Scientist: The target is a bacterial DUF5659 domain-containing protein: MRKDVTSLFETSSLPLAGAIICSGISLDSVVKNPDGKSVFIFDRSNNPGLDQVIQDFWKKSLRTEPNAFWEAIRFLKSRIYGG

The starting binder is an antibody Fv: VH: QVQLVQSGAEVKKPGSSVKVSCKASGGSVSKGPVSWVRQAPGQGLEWMGWIFSLFDLTNYAQKFQGRVIITADESSNTAYMELNSLKSEDTAVYYCAKDELTEEELFSTDPAPKSQIWGQGTMVTVSS VL: DIVLTQTPLSLPVSLGDQASISCRSSQSPLDSDVYSYIHWYLQKPGQSPKLLIYKISNRASGVPDRFSGSGSGTDFTLKISRVEAEDLGVYFCSQTINGKTITFGAGTKLELK

Predicted starting complex, target first:
């Protein structure tokens, strides 16, 4: 299946990406910018709740289980360091 | 400024194990990757693995997978590298090297170090 | 597997010469992550290695501006505009890639003629 590029959400925010993963939305991919920073990619087309999670994060109303959030951060860090 | 002080030289028999310590001062051992790199006499550098203990991450070179264990102890501010089933070709100087990260860099998505501190090296000689 | 090939293996110079050291990576850059992870180190006799250049072209803290790094694709270069006595030693390039691999080149010995 080909992905609709307009459905992709990108972020280099570790807290936001961790919160998205904690909400049950899988990481689609990681790409590196030319400056070496990692950018996390999420796909809206398979995750209709994604925009609501992002909105709740910005509004500081999102609630997550603390151990799950820390595990998501560790996972993302592993991907940043080539894991 | 972080400083790294390693344990003293060791002479080991084939088949035994060695555990080299790397004590950090002036900063936390957990706040940046700590890599282990060895150098056989007259040879180049060989990366063995690293630990980023704040995030509970470890990674080993394929050559050493199953023989090396890299750990860190926050209470003593010390990283360790243990190499098992020693052979004569394991004779080398073993270095620890720590990336120095600012608080902002700890949670950035840029893994590249701008600054790195190396220990003084630990000679491990494996001979019968 | 990533292999870094350094040339030359020995580079005899006079003080004040310009020096150039090459590092070629066996892995082509499929995106831009190969470029971000090429680093250069100097090891002086009897000393630990020291980070000199990170991410191809960035000087580490305290590194004089006579050192410069460049490169793209699979070919990378360290240049010293005017060699000083403190620059003598062995230079290593290093590469990290998304596959969890950290690799060093075999080294280039910068030495007096």

Where do they meet?

Colleague: Structures and outcomes here all come from a model's predictions, with no laboratory measurement. Numbering is sequential along each chain, without an antibody scheme. Heavy-chain CDR-H2 covers a helical face bearing target Trp70, Arg74, Lys77 and Tyr81. CDR-H3 reaches from there to the strand around target Ser38, and light-chain Lys55 hydrogen-bonds to the backbone of target Asp35.

Scientist: What happens with heavy-chain Phe52→Gly and Pro111→Glu?

Colleague: The modelled interaction gets much weaker, so the start remains the running best. Heavy-chain Phe52 in CDR-H2 rests against target Tyr81, and Pro111 in CDR-H3 against target Ile80 and Tyr81. The variant cannot be placed reliably. Removing a ring and adding a charge probably spoils this hydrophobic patch, though the effects cannot be separated.

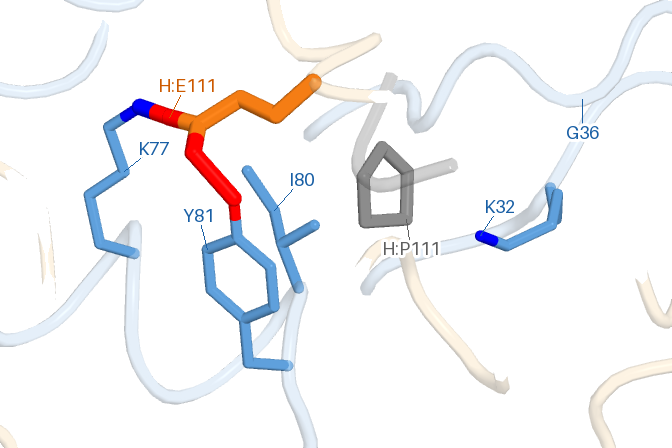
Heavy-chain Pro111→Glu, with the old side chain gray, the new one orange, and target Lys32, Gly36, Lys77, Ile80 and Tyr81 blue. The close-ups each come from a single predicted structure, whose polar contacts are dashed; only those that persist from model to model count as bonds in the text.

Scientist: And heavy-chain Leu101→Met and Phe107→Asp, with light-chain Tyr37→Met?

Colleague: This design is predicted to bind more tightly and becomes the running best. In CDR-H3, Met101 grazes target Tyr81, whereas leucine has no lasting contact. Heavy-chain Asp107 gives up phenylalanine's packing against target Leu14, only brushing Leu14 and Lys77. In CDR-L1, Met37 loses a faint touch on target Gly36. These contacts do not explain the gain.

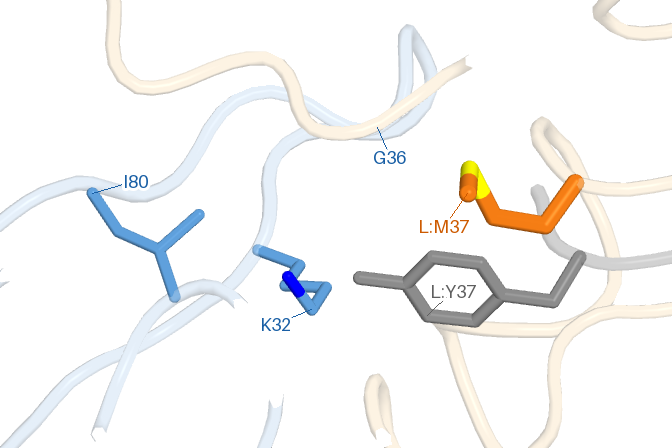
Light-chain Tyr37→Met, with target Lys32, Gly36 and Ile80.

Scientist: What about heavy-chain Thr109→Asp with light-chain Val34→Asp and Ile56→Asn?

Colleague: Together they are predicted to weaken binding greatly and are dropped. Thr109 in CDR-H3 nestles among target Ser12, Ser38, Phe40 and Ile80, hydrogen-bonding to the Ser38 backbone through both its backbone and its hydroxyl. Neither original light-chain residue holds a target contact, and the variant has no dependable placement. A charge may be costly in threonine's partly hydrophobic niche, but this design does not isolate it.

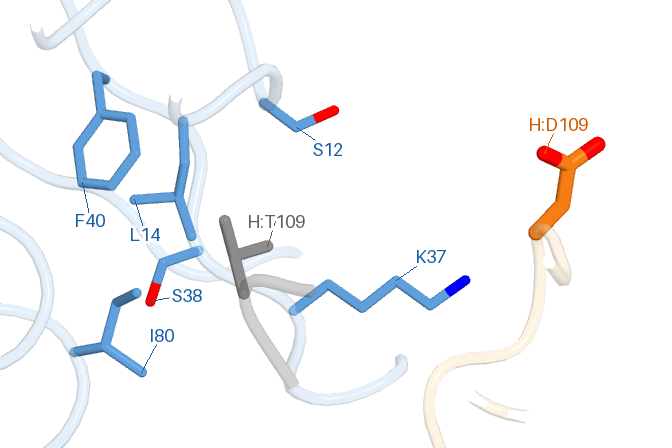
Heavy-chain Thr109→Asp, laid onto the earlier design's pose, with target Ser12, Ser38, Phe40 and Ile80.

Scientist: How does heavy-chain Leu106→Phe fare?

Colleague: The modelled interaction gets weaker, so leucine stays. This CDR-H3 residue makes a backbone hydrogen bond to target Lys77, while phenylalanine instead lies against target Trp70 and Lys77. The binder shifts, and heavy-chain Leu57, Thr109 and Asp110 lose packing with target Lys77, Ser12 and Lys37, respectively. In this background, accommodating the ring seems to cost more than it returns.

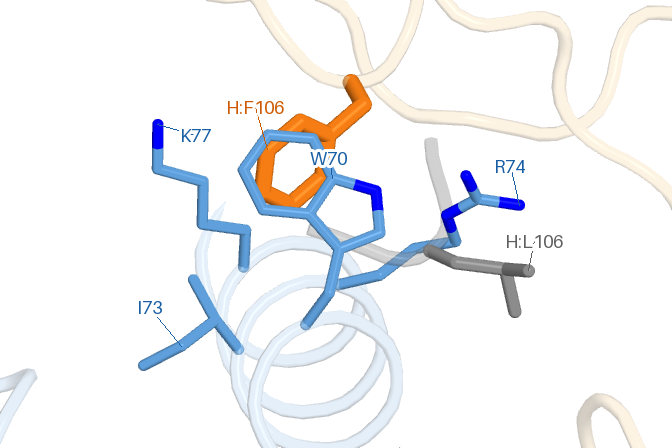
Heavy-chain Leu106→Phe, with the old binder laid onto the new pose, beside target Trp70, Ile73, Arg74 and Lys77.

Scientist: And heavy-chain Asp107→Trp?

Colleague: That substitution is predicted to strengthen binding and joins the running best. Where aspartate only skims target Leu14 and Lys77, tryptophan settles against target Leu14, Pro15 and Ile73. All three are nonpolar, so a broad aromatic ring plausibly covers them better than a small charged group that prefers water.

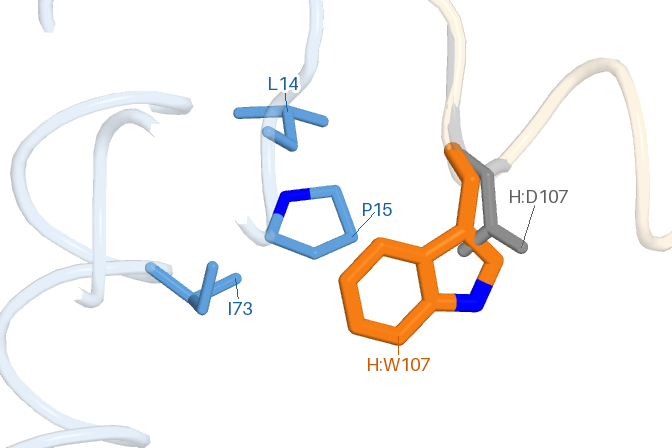
Heavy-chain Asp107→Trp, with target Leu14, Pro15 and Ile73.

Scientist: What does its neighbor, heavy-chain Ser108→Ala, do?

Colleague: The design is predicted to bind more weakly, and serine is kept. The backbone hydrogen bond to target Lys77 survives, but heavy-chain Asp110 loses its contact with target Lys37. The serine hydroxyl may help shape CDR-H3, which would account for an effect two residues away.

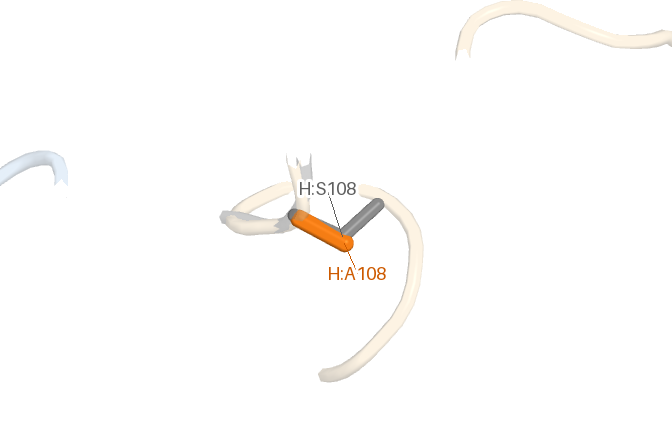
Heavy-chain Ser108→Ala, with no target residue close enough to draw.

Scientist: What about heavy-chain Leu57→Pro and Leu106→Tyr, plus light-chain Ser36→Asp?

Colleague: The modelled interaction gets much weaker, and none is carried forward. Leu57 in CDR-H2 lies against target Lys77, Ser78 and Tyr81, and proline keeps none of that. Heavy-chain Asp56 also loses its packing and salt bridge with target Arg74, although heavy-chain Leu54 gains a backbone hydrogen bond to that arginine. Heavy-chain Tyr106 retains the backbone bond to target Lys77, and light-chain position 36 has no stable contact either way. Proline distorting CDR-H2 is a likely cause, though it is not tested alone.

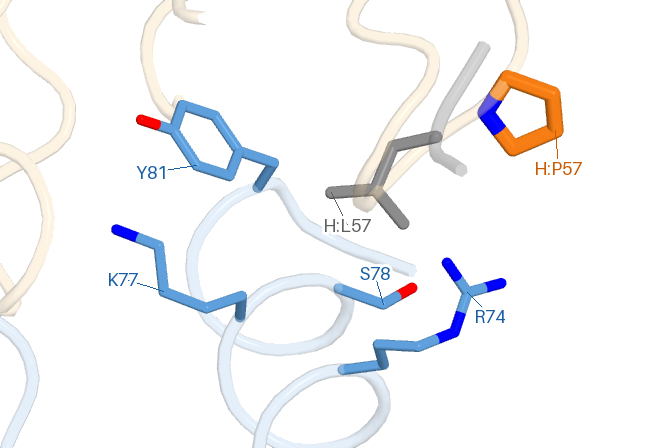
Heavy-chain Leu57→Pro, with target Arg74, Lys77, Ser78 and Tyr81.

Scientist: And heavy-chain Trp107→Phe with Thr109→Asp?

Colleague: The pair is predicted to weaken binding, so the running best stands. Heavy-chain Phe107 keeps target Ile73 and reaches Trp70, but leaves Leu14 and Pro15. Heavy-chain Asp109 hydrogen-bonds to target Ser12, meets Lys37 and stays paired with the Ser38 backbone, yet loses Phe40 and Ile80. Both substitutions surrender nonpolar contacts, and either could be responsible.

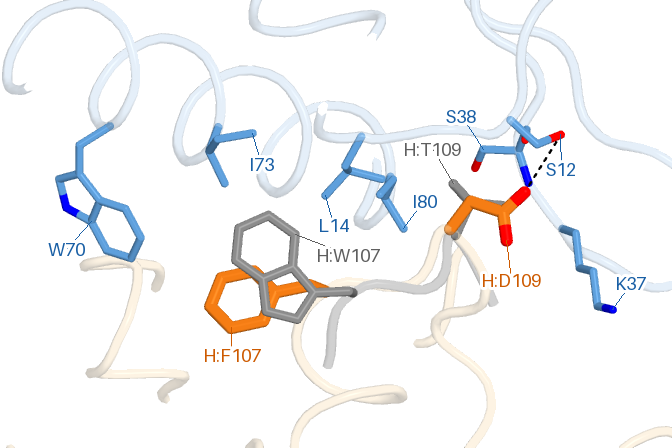
Heavy-chain Thr109→Asp and Trp107→Phe, with target Ser12, Leu14, Lys37, Ser38, Trp70, Ile73 and Ile80.

Scientist: What comes of light-chain Tyr35→Phe and Lys100→Pro?

Colleague: This design is predicted to bind more weakly and is set aside. In CDR-L1, the ring at 35 moves from target Lys32 and Gly36 to Pro34. In CDR-L3, proline contacts target Gly82 just as lysine does. The missing hydroxyl, the missing charge or a stiffer backbone could each matter.

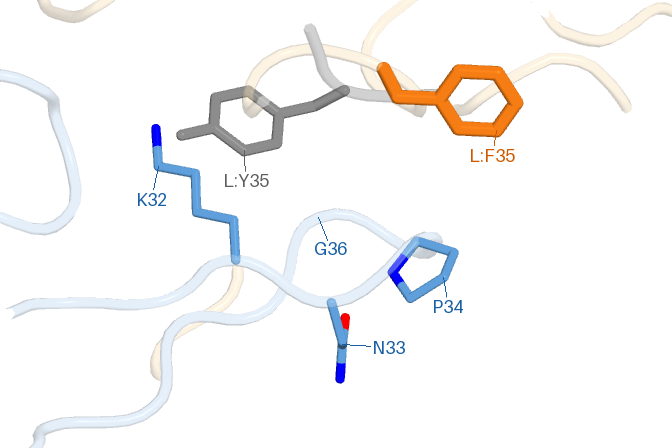
Light-chain Tyr35→Phe, with target Lys32, Asn33, Pro34 and Gly36.

Scientist: How about heavy-chain Asp56→Glu?

Colleague: Predicted binding is about the same, and aspartate stays. Both acids sit against target Arg74 and form a salt bridge with it, so this CDR-H2 position appears to tolerate either length. Light-chain Asp33 picks up a contact with target Lys32, without evident benefit.

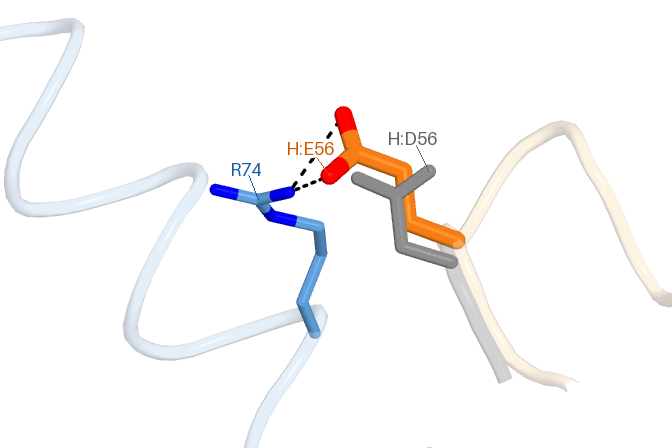
Heavy-chain Asp56→Glu, with target Arg74.

Scientist: And heavy-chain Glu105→Asp with light-chain Ile97→Asp?

Colleague: The modelled interaction gets stronger, and both enter the running best. Either acid at 105 in CDR-H3 only grazes target Lys77, and neither residue at 97 in CDR-L3 makes a persistent target contact, so direct contacts offer no explanation. Loop shape might contribute, as might extra negative charge facing a lysine-rich site.

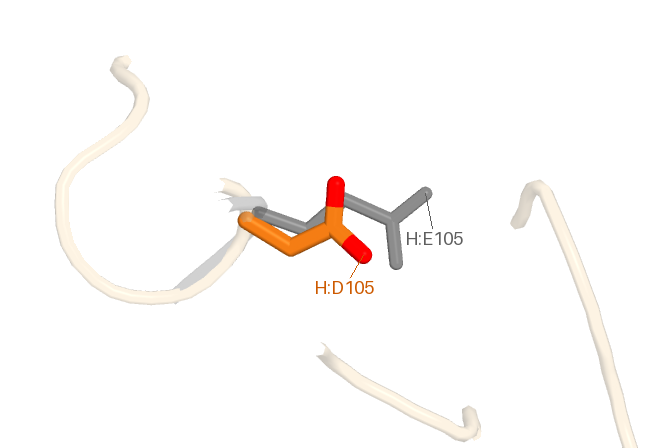
Heavy-chain Glu105→Asp, with no target residue near enough to show.

Scientist: What does light-chain Ser32→Leu do?

Colleague: It leaves the modelled interaction essentially unchanged and is not kept. Neither side chain at this CDR-L1 position engages the target, so the added hydrophobic bulk presumably has nothing to cover. Elsewhere, heavy-chain Phe55 gains a contact with target Ile73.

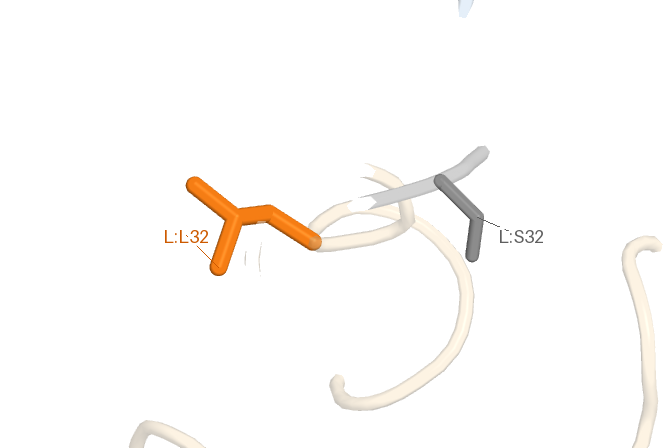
Light-chain Ser32→Leu, with the old binder laid onto the new pose and no target residue close enough to draw.

Scientist: What about heavy-chain Leu106→Phe on the present running best?

Colleague: Here predicted binding is roughly level, and leucine remains. Phenylalanine adds packing against target Trp70 and this time preserves the backbone hydrogen bond to target Lys77, but heavy-chain Leu57 again loses that lysine. It looks like an even trade, and suggests that a substitution's cost depends on the surrounding sequence.

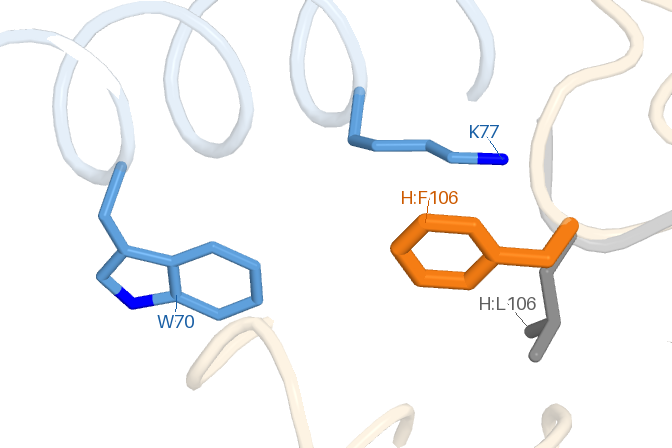
Heavy-chain Leu106→Phe, with target Trp70 and Lys77.

Scientist: And light-chain Lys100→Ile?

Colleague: It is predicted to weaken binding, so lysine stays. Both side chains touch target Gly82, which leaves the loss unexplained by contacts. Since the design with proline here is also weaker in the model, lysine's charge or flexible reach may suit this spot near the target's C-terminus.

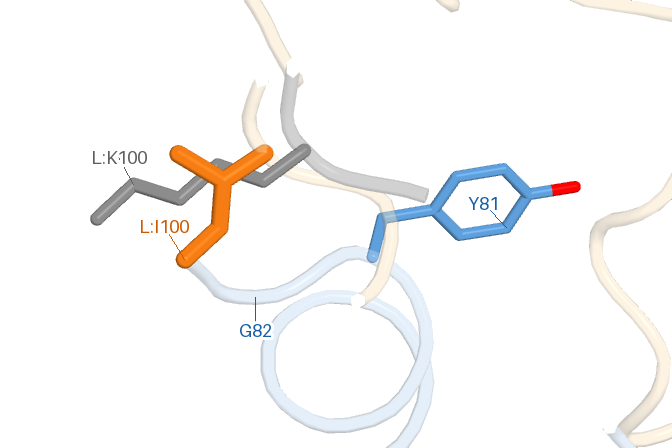
Light-chain Lys100→Ile, with target Tyr81 and Gly82.

Scientist: What if heavy-chain Leu106→Phe comes with light-chain Tyr35→Phe and Ile102→Thr?

Colleague: The modelled interaction holds about steady, and the running best is unchanged. Heavy-chain Phe106 again adds target Trp70 and keeps its backbone bond, while heavy-chain Leu57 loses target Lys77. Either ring at light-chain 35 rests on target Pro34, and position 102 in CDR-L3 stays uninvolved. This hints that proline is the costlier half of the earlier light-chain Tyr35→Phe and Lys100→Pro pair, though the backgrounds differ.

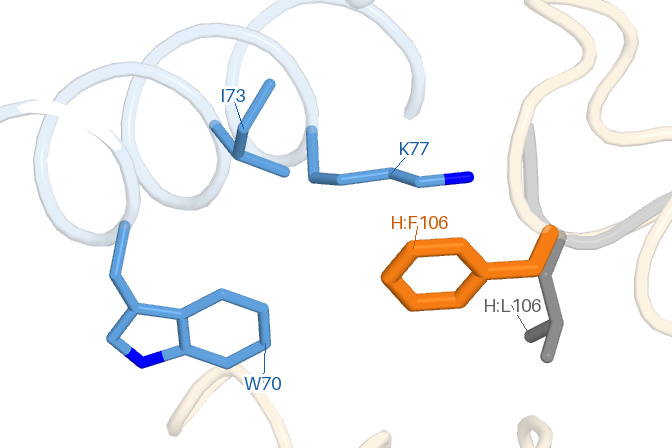
Heavy-chain Leu106→Phe, with target Trp70, Ile73 and Lys77.

Scientist: And heavy-chain Thr109→Ser with light-chain Gly99→Phe?

Colleague: That design is predicted to bind more weakly and is not adopted. Serine preserves both hydrogen bonds to target Ser38 and the packing with Ser38, Phe40 and Ile80, but loses Ser12. In CDR-L3, glycine brushes target Tyr81, whereas phenylalanine leans on target Lys32, which light-chain Asn98 no longer reaches. The cause could be the missing methyl group, the ring displacing its neighbor, or both.

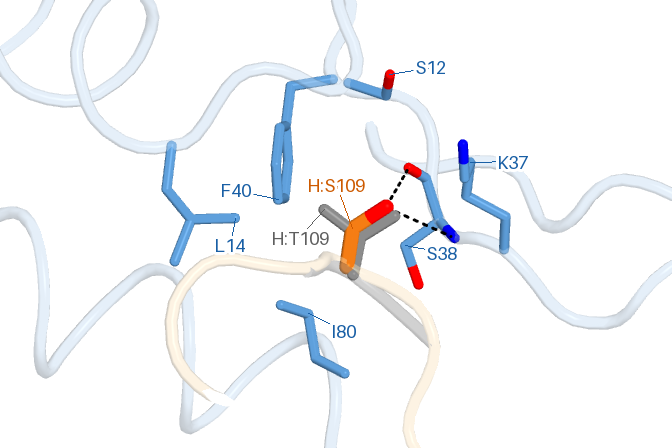
Heavy-chain Thr109→Ser, with target Ser12, Ser38, Phe40 and Ile80.

Scientist: Which design is best overall?

Colleague: The one carrying heavy-chain Leu101→Met, Glu105→Asp and Phe107→Trp, with light-chain Tyr37→Met and Ile97→Asp. It is predicted to bind much more tightly than the start, with a confidently modelled interface. Its sequence is: VH: QVQLVQSGAEVKKPGSSVKVSCKASGGSVSKGPVSWVRQAPGQGLEWMGWIFSLFDLTNYAQKFQGRVIITADESSNTAYMELNSLKSEDTAVYYCAKDEMTEEDLWSTDPAPKSQIWGQGTMVTVSS VL: DIVLTQTPLSLPVSLGDQASISCRSSQSPLDSDVYSMIHWYLQKPGQSPKLLIYKISNRASGVPDRFSGSGSGTDFTLKISRVEAEDLGVYFCSQTDNGKTITFGAGTKLELK

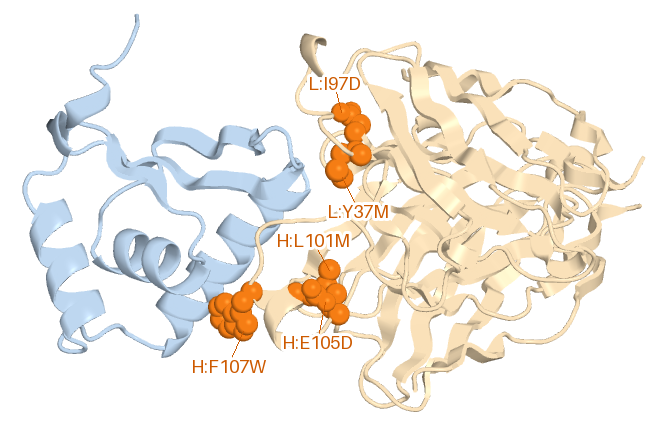
The whole final complex, with the target pale blue, the binder pale orange and side chains that differ from the start as orange spheres.

Scientist: So what does this target want from a binder?

Colleague: The predictions favor nonpolar cover for its helices. The clearest case is tryptophan at heavy-chain 107, over target Leu14, Pro15 and Ile73. Heavy-chain Pro33, Trp50, Phe52 and Pro111 surround target Tyr81, while heavy-chain Phe55 and Leu57 lie along target Lys77.

Among polar residues, they favor an acid of either length at heavy-chain 56 opposite target Arg74, serine at heavy-chain 108, threonine at heavy-chain 109 paired with target Ser38, and lysine at light-chain 100 beside target Gly82. Heavy-chain 106 bonds to target Lys77 through its backbone, and a ring there brings no predicted gain.

They disfavor designs that strip the ring from heavy-chain 52, put proline at heavy-chain 57, or place acids at heavy-chain 109 or 111, although each of those warnings comes from substitutions made in combination.